Client: The target is a transglycosylase SLT domain-containing protein from Devosiaceae.

Target sequence: MTPAQRSVVWQNLFIALTRFESNYIPTVSFNETDFDPRLVERNGDPVISRGLLQISIGSANGYMCRIEDAQQLHDPETNLRCAVRIASRWVQRDGVITGGTAGAWRGMARYWSPFRRDDSRNSIMQSVRSSPGC

Starting binder: MKFFSSKKSKKELKKQLELVKIMEKVLSKKIRKNVKDKKEKKQLLERLSENSDEEEEALEEEIEEEEEEEE

Modelled complex:
């Protein structure tokens, strides 16, 4: 894969993932604390997944995305920039885009649940393999 | 839990089209910041732009097909 093809792979990968996370809608939110009350931000606020790739502010700042106001995660560029940072950390560390099993997810499966289910993971990876330049 | 059909609606296609443009912008900025070699940087930006243009054209055609079926 050429260096140019790696940029195309990332573009196609996130476009496919975004359909599963938010159906391309940057204003969606999901309150994680409603389904697991143990999930709270450091200050006690609910954990809310926001925007295109459903990122919460606490996890974003743990990845050095430097989000000062949680509403910024509804801005498409801010959300996607942070998503690329999160994915890059785990793909670099693990050497795979996705892998693993429950309790030991690797790559992007560490953060995004569509990679943890066979049907959605296969759909995303098929979209990447069908991309021009691969 | 979300449900997705295999066929995308016109609304979904238009949102996907906007996403292609935004993702190109985000990835272009990352290339400009992190790739030092001027020739490699230019090649990467050109390939990304070409892929984005191809995806946009395909989506625009699909949107036009959906509009024609509505008529």
């Amino acid at each position: 894969m050429t260096p140019a093809q790696r940029s195309v792979v990332w573009q196609n990968l996130f476009i496919a993932l975004t359909r599963f996370e938010s159906n391309y809608i940057p204003t969606v939110s999901f309150n994680e604390t409603d389904f697991d009350p143990r999930l709270v931000e450091r200050n006690g606020d609910p954990v809310i997944s926001r925007g295109l790739l459903q990122i919460s502010i606490g996890s974003a700042n743990g990845y050095m995305c430097r989000i000062e106001d949680a509403q910024q995660l509804h801005d498409p560029e801010t959300n996607l920039r942070c998503a690329v940072r999160i994915a890059s950390r785990w793909v670099q560390r693990d050497g795979v885009i996705t892998g693993g099993t429950a309790g030991a997810w690797r790559g992007m499966a560490r953060y995004w649940s569509p990679f943890r289910r066979d049907d959605s993971r296969n759909s995303i990876m098929q979209s990447v393999r069908s991309s021009p330049g691969c | 839990m979300k449900f997705f059909s295999s066929k995308k609606s016109k609304k979904e296609l238009k949102k996907q089209l906007e996403l292609v443009k935004i993702m190109e912008k985000v990835l272009s900025k990352k290339i400009r910041k992190n790739v030092k070699d001027k020739k490699e940087k230019k090649q990467l930006l050109e390939r990304l732009s070409e892929n984005s243009d191809e995806e946009e054209e395909a989506l625009e055609e699909e949107i036009e097909e959906e509009e024609e079926e509505e008529e």

Consultant: All structures and binding effects here are computed predictions, not laboratory measurements.

Client: Does changing the binder's Lys8 to Glu weaken binding?

Consultant: Yes, predicted binding weakens sharply. This loop lysine rests against target Arg19, so an acid might seem a better partner. Yet the mutant has no reliable bound structure, and the contacts don't explain why.

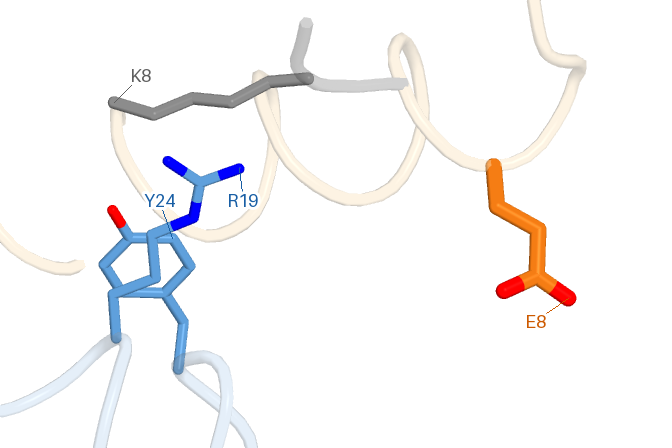
Lys8 to Glu on the starting pose near target Arg19 and Tyr24, with the old side chain gray, the new one orange and target residues blue. Each close-up shows one of several predicted models, with close polar atoms joined by dashes; the description keeps to bonds found in a majority of the models.

Client: Tell me whether Lys8 to Gln with Lys15 to Glu improves affinity.

Consultant: No, predicted affinity drops steeply. Lys15, in the first helix, lies against target Tyr24 and Ile25, but the mutant cannot be placed with confidence. Either mutation could be responsible. The starting design remains the parent, the one we build on.

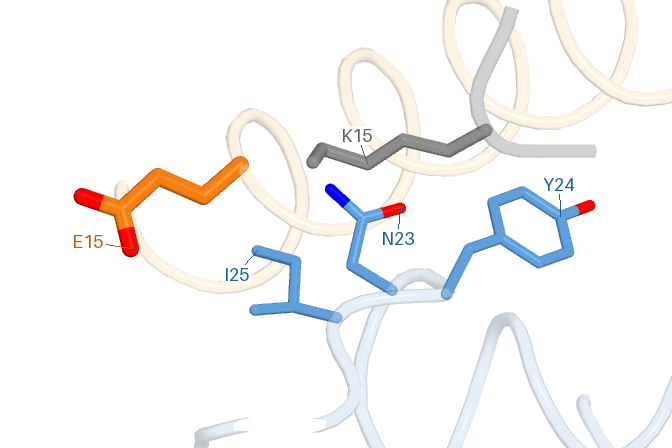
Lys15 to Glu on the parent's pose, near target Asn23, Tyr24 and Ile25.

Client: Determine whether binding rises after Leu44 to Met.

Consultant: Yes, it rises greatly in the prediction. In the second helix, Leu44 touches target Pro3 and Ala4. Methionine keeps only Pro3, while binder Arg47 gains contact with target Val8. The flexible, unbranched side chain may let this helix settle better. This mutant becomes the parent.

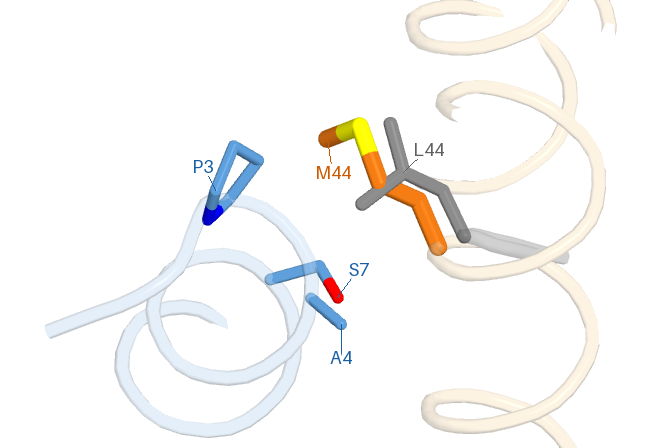
Leu44 to Met beside target Pro3, Ala4 and Ser7.

Client: Does the binder bind better with Asn51 to Ser?

Consultant: No, it is predicted to bind worse. Asn51, in the second helix, touches target Val8 and hydrogen-bonds to target Gln11 and Asn12. Serine, probably too short to bridge both, loses Asn12. Binder Val20 also loses its backbone hydrogen bond to target Gln11.

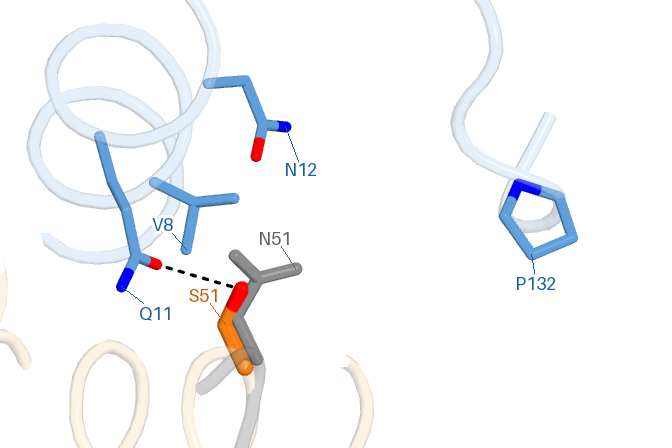
Asn51 to Ser among target Val8, Gln11, Asn12 and Pro132.

Client: Does Arg47 to Trp cost us anything?

Consultant: Yes, a great deal of predicted binding is lost. Arg47 lies against target Ala4, Val8 and Pro132. Tryptophan trades Pro132 for Gly133, and distant binder Glu12 stops packing against target Asn23. The rigid ring may shift how the binder sits.

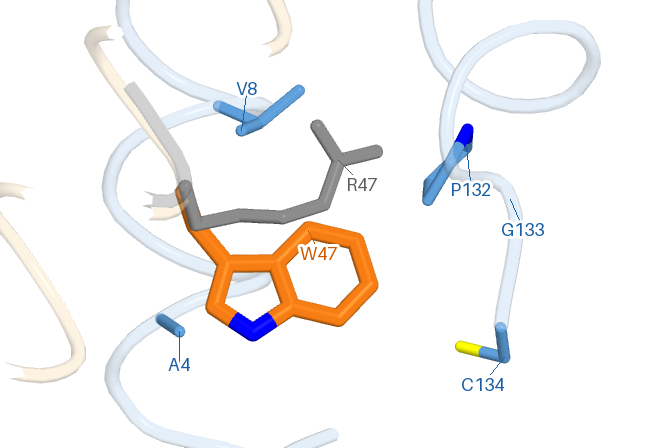
Arg47 to Trp near target Ala4, Val8, Pro132 and Gly133.

Client: Does Met44 to Ser make the binder stickier?

Consultant: No, far less sticky in the model, with no dependable bound structure. A small polar side chain presumably cannot replace methionine's nonpolar contact with target Pro3.

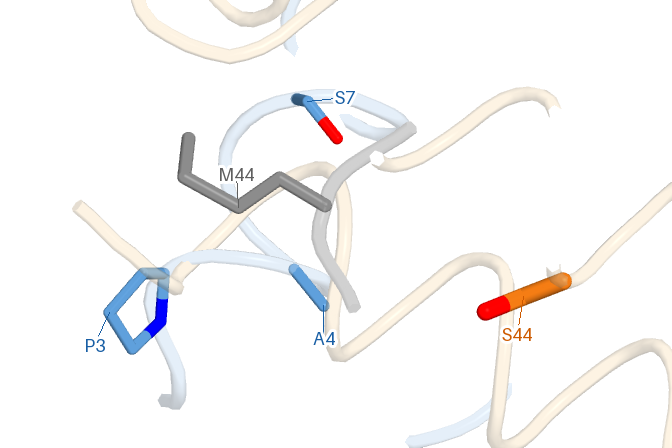
Met44 to Ser on the parent's pose, beside target Pro3, Ala4 and Ser7.

Client: Do Glu24 to Gln, Glu40 to Asp, Gln43 to Met and Met44 to Tyr together weaken binding?

Consultant: Yes, severely, by prediction. In the parent, binder Glu40 and Met44 touch target Pro3, while Glu24 and Gln43 only graze target Gln11 and Ala4, respectively. The mutant's placement is uncertain. Losing methionine is a plausible cause, but the mutations can't be separated.

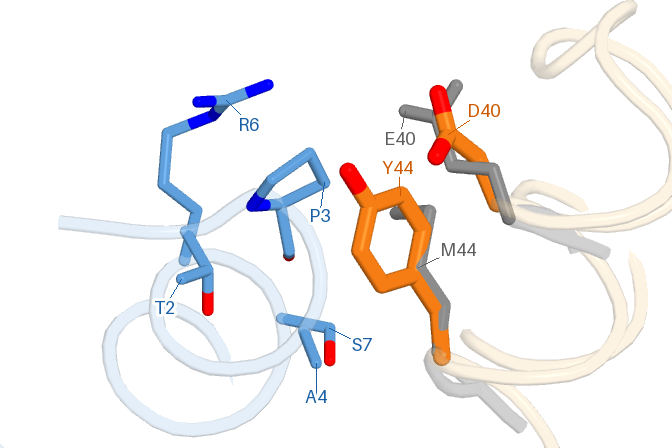
Met44 to Tyr and Glu40 to Asp on the parent's pose, near target Pro3, Ala4, Arg6 and Ser7.

Client: Tell me whether Lys25 to Asp improves affinity.

Consultant: No, computed affinity drops. Lys25, in the first helix, forms a salt bridge with target Glu77. Aspartate puts a negative charge there instead, probably turning attraction into repulsion. A new contact between binder Met44 and target Ser7 doesn't make up for it.

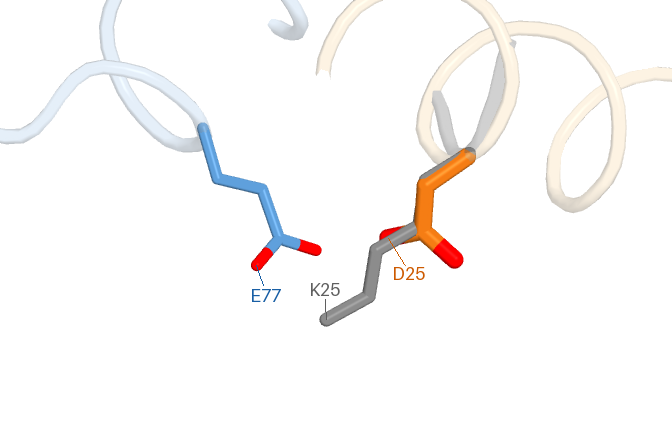
Lys25 to Asp beside target Glu77.

Client: Determine whether binding rises after Glu24 to Thr.

Consultant: No, predicted binding falls. Binder Glu24 only brushes target Gln11, whereas threonine hydrogen-bonds to it. However, binder Ser52 and the Val20 backbone both lose their bonds to that glutamine. The new bond seems to come at the expense of a better arrangement.

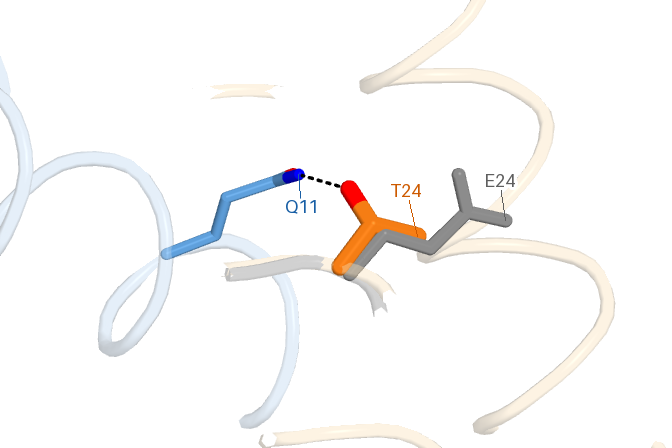
Glu24 to Thr beside target Gln11.

Client: Does the binder bind better with Ser6 to Gln and Arg47 to Ile?

Consultant: No, worse, according to the prediction. Binder Ser6, in the loop, has a backbone hydrogen bond to target Arg19, which glutamine hardly reaches. Ile47 keeps target Ala4 but gives up Val8 and Pro132, and binder Asn51 loses its bond to target Asn12. Either site could account for the decline.

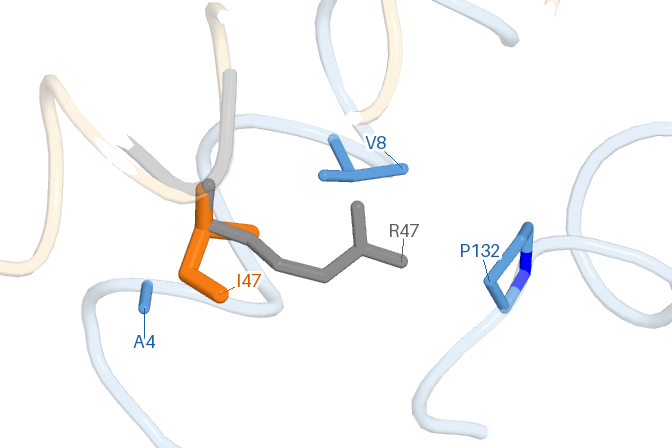
Arg47 to Ile near target Ala4, Val8 and Pro132.

Client: Does Leu19 to Phe with Arg47 to Trp cost us anything?

Consultant: Yes, the predicted loss is large. Binder Leu19, in the first helix, nestles among target Ile15, Thr18, Tyr24 and Leu80. Phenylalanine adds target Phe14 and Leu52, and Trp47 adds target Gln5, but the backbone bond from binder Val20 to target Gln11 disappears. Trp47 fares very poorly alone, so this says little about phenylalanine.

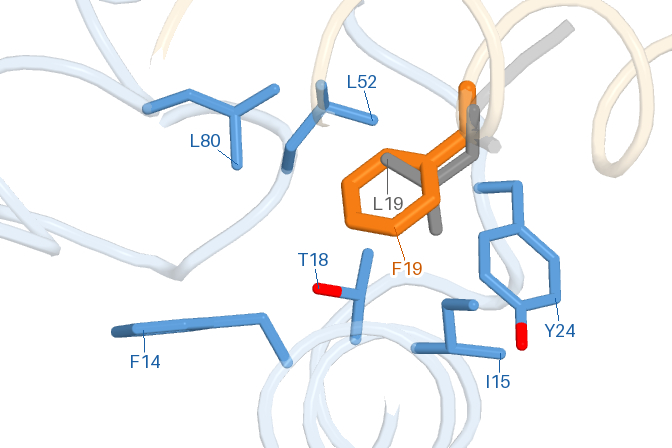
Leu19 to Phe among target Phe14, Ile15, Thr18, Tyr24, Leu52 and Leu80.

Client: Do Gln16 to Glu and Glu24 to Ser make the binder stickier?

Consultant: Yes, stickier in the model. Like the glutamine, Glu16 touches target Ile15 and Tyr24 and hydrogen-bonds to that tyrosine. Ser24 stays at the fringe of target Gln11. These unchanged contacts don't explain the gain or show which mutation earns it. Both join Met44 in the new parent.

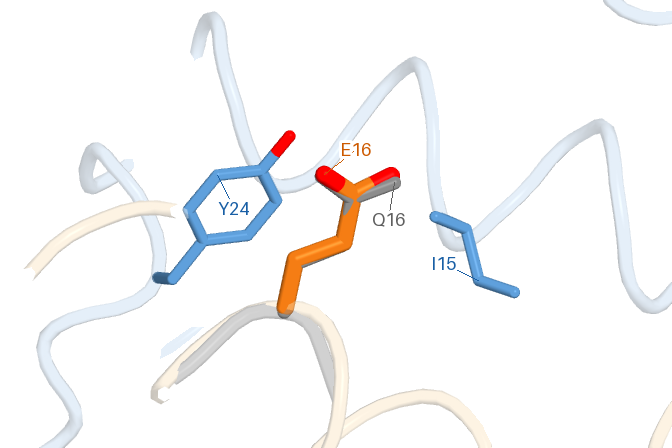
Gln16 to Glu beside target Ile15 and Tyr24.

Client: Do Ser5 to Ile and Lys29 to Asp weaken binding?

Consultant: Yes, predicted binding is much weaker, and no trustworthy pose emerges. Binder Ser5 only skims target Arg19, but Lys29 forms a salt bridge with target Glu77. Reversing that charge is the likelier cause, by analogy with binder position 25, though it isn't tested alone.

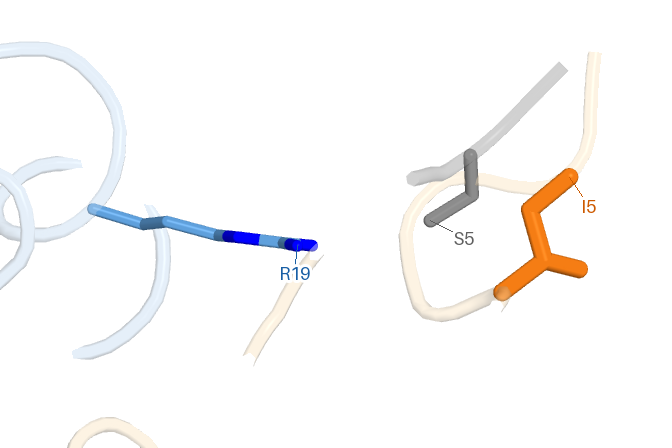
Ser5 to Ile on the parent's pose, near target Arg19.

Client: Tell me whether Leu19 to Phe with Met44 to Leu improves affinity.

Consultant: No, modelled affinity drops heavily. Phe19 again reaches target Phe14 and Leu52, but binder Lys15 loses target Ile25, and Glu16 loses target Ile15 and its bond to Tyr24. Leu44 leaves target Pro3, only grazing Ala4 and Gln5. The ring may displace its neighbours, but undoing the favourable methionine could be enough on its own.

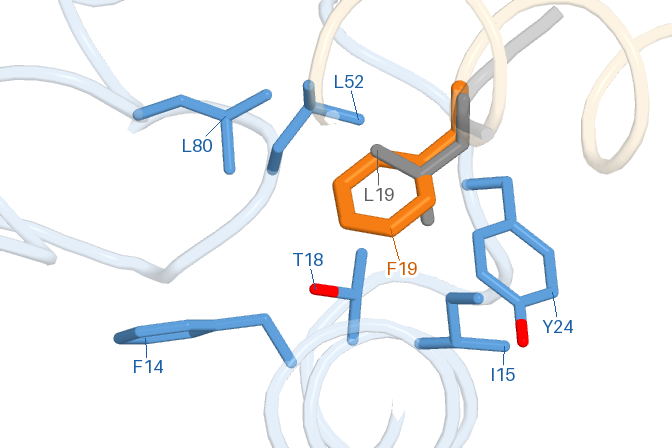
Leu19 to Phe amid target Phe14, Ile15, Thr18, Tyr24, Leu52 and Leu80.

Client: Determine whether binding rises after Glu16 to Ser and Val20 to Leu.

Consultant: No, it falls a long way in the prediction, leaving no credible pose. Binder Glu16 and Val20 both rest on target Ile15, with hydrogen bonds to target Tyr24 and Gln11, respectively. Serine may be too short, or leucine too large for its space.

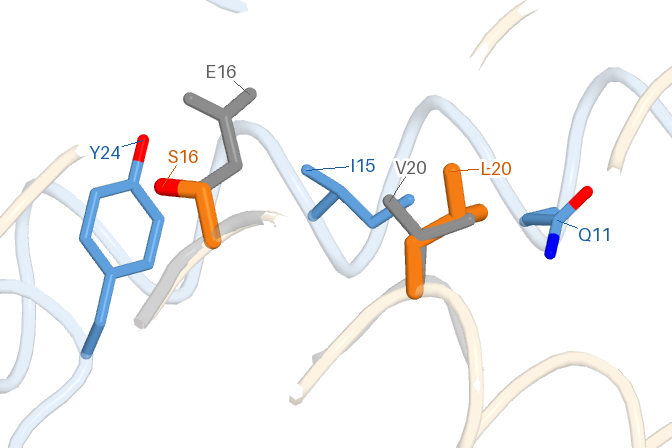
Glu16 to Ser and Val20 to Leu on the parent's pose, near target Gln11, Ile15 and Tyr24.

Client: Does the binder bind better with Glu16 to Phe and Ile31 to Thr?

Consultant: No, the prediction is far worse, and the binder's position is unresolved. Phenylalanine's side chain cannot make glutamate's hydrogen bond to target Tyr24. Binder Ile31 has only marginal contact with target Ser7, although threonine there could destabilize the first helix. Neither can be singled out.

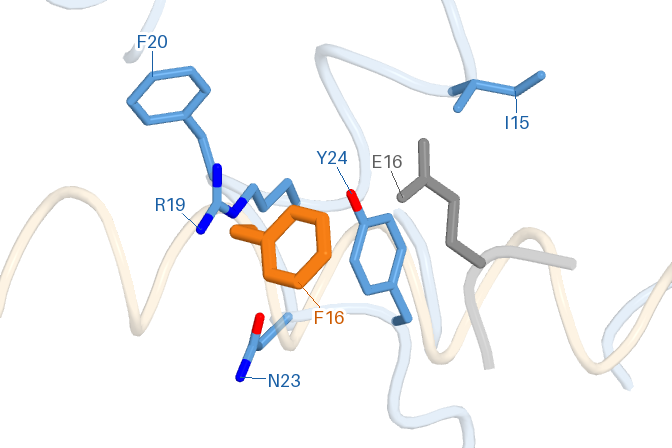
Glu16 to Phe on the parent's pose, near target Ile15, Arg19, Phe20, Asn23 and Tyr24.

Client: Does Leu19 to Val cost us anything?

Consultant: No, predicted binding roughly holds. Valine keeps target Thr18 and Tyr24, loses Ile15 and Leu80, and picks up Leu52. Binder Glu16 and Val20 lose their hydrogen bonds, while Met44 gains target Ala4. The patch seems to tolerate a smaller nonpolar residue, and those bonds look dispensable here. With no gain, the parent keeps leucine.

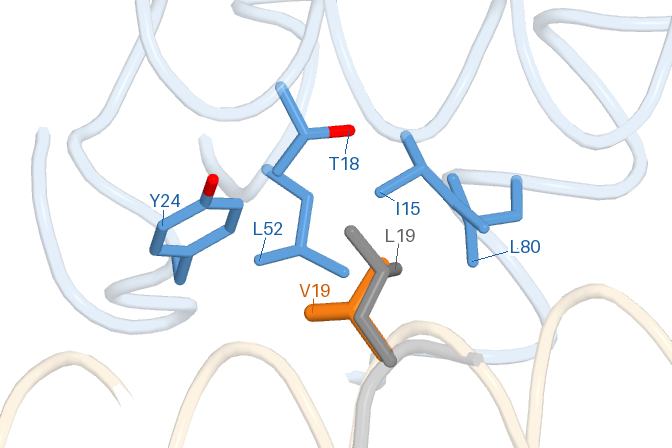
Leu19 to Val among target Ile15, Thr18, Tyr24, Leu52 and Leu80.

Client: Do Lys15 to Arg, Ile22 to Val, Lys30 to Phe and Arg47 to Gly make the binder stickier?

Consultant: Yes, it is predicted to be stickier, and all are kept. Arg15 retains target Tyr24 and Ile25, and Val22 retains target Pro76, Glu77 and Leu80. Phe30 still touches target Val84 and replaces a hydrogen bond to Ser88 with packing. Gly47 gives up most of arginine's contact.

Elsewhere, binder Leu27 gains target Val84, Gln43 gains target Pro3, and Glu40 forms a salt bridge with target Arg6, though Glu16 loses target Ile15 and its bond to Tyr24. Better nonpolar packing or a closer second helix might be responsible, but no single mutation can take the credit.

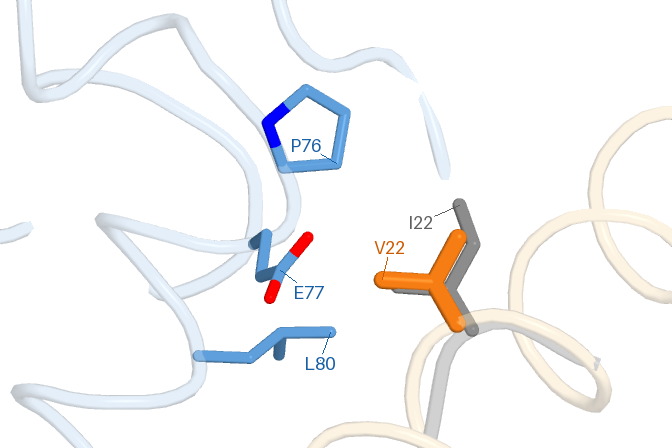
Ile22 to Val beside target Pro76, Glu77 and Leu80.

Client: Which design is best overall?

Consultant: That last mutant, which carries Arg15, Glu16, Val22, Ser24, Phe30, Met44 and Gly47. Its interface is modelled with confidence, and it is predicted to bind far better than the starting design.

Final binder: MKFFSSKKSKKELKRELELVKVMSKVLSKFIRKNVKDKKEKKQMLEGLSENSDEEEEALEEEIEEEEEEEE

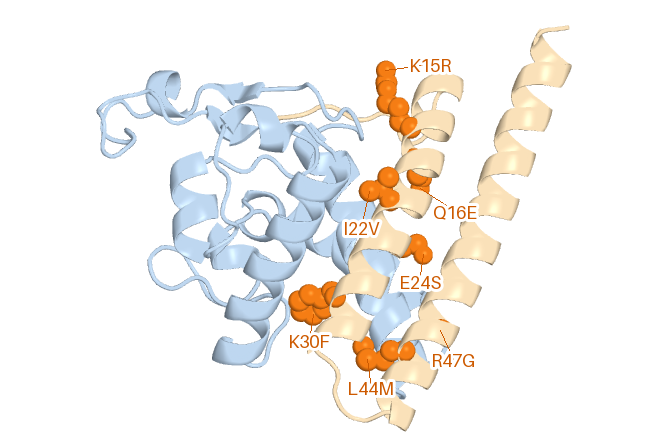
The final complex, with the target pale blue, the binder pale orange and side chains that differ from the start as orange spheres.

Client: What does this target want from a binder?

Consultant: The predictions favour a nonpolar face on the first helix. Binder positions 19, 20, 22, 23, 26, 27 and 30 cover a surface that includes target Trp10, Phe14, Ile15, Tyr24, Leu80 and Val84. Leucine or valine serves at 19, while phenylalanine there appears only in poorly performing combinations.

Around that face, they favour positive residues at binder positions 25 and 29, opposite target Glu77, lysine or arginine at 15, and glutamate or glutamine at 16, beside target Tyr24. Lys8 is best kept despite its positive neighbour on the target. On the second helix, they favour methionine at 44 against target Pro3, and asparagine at 51 to bridge target Gln11 and Asn12.

They argue against acids facing target Glu77 and, in the binder, against glutamate at 8, threonine at 24, serine at 44 or 51, and tryptophan at 47. An added contact or hydrogen bond is worth judging by what it displaces.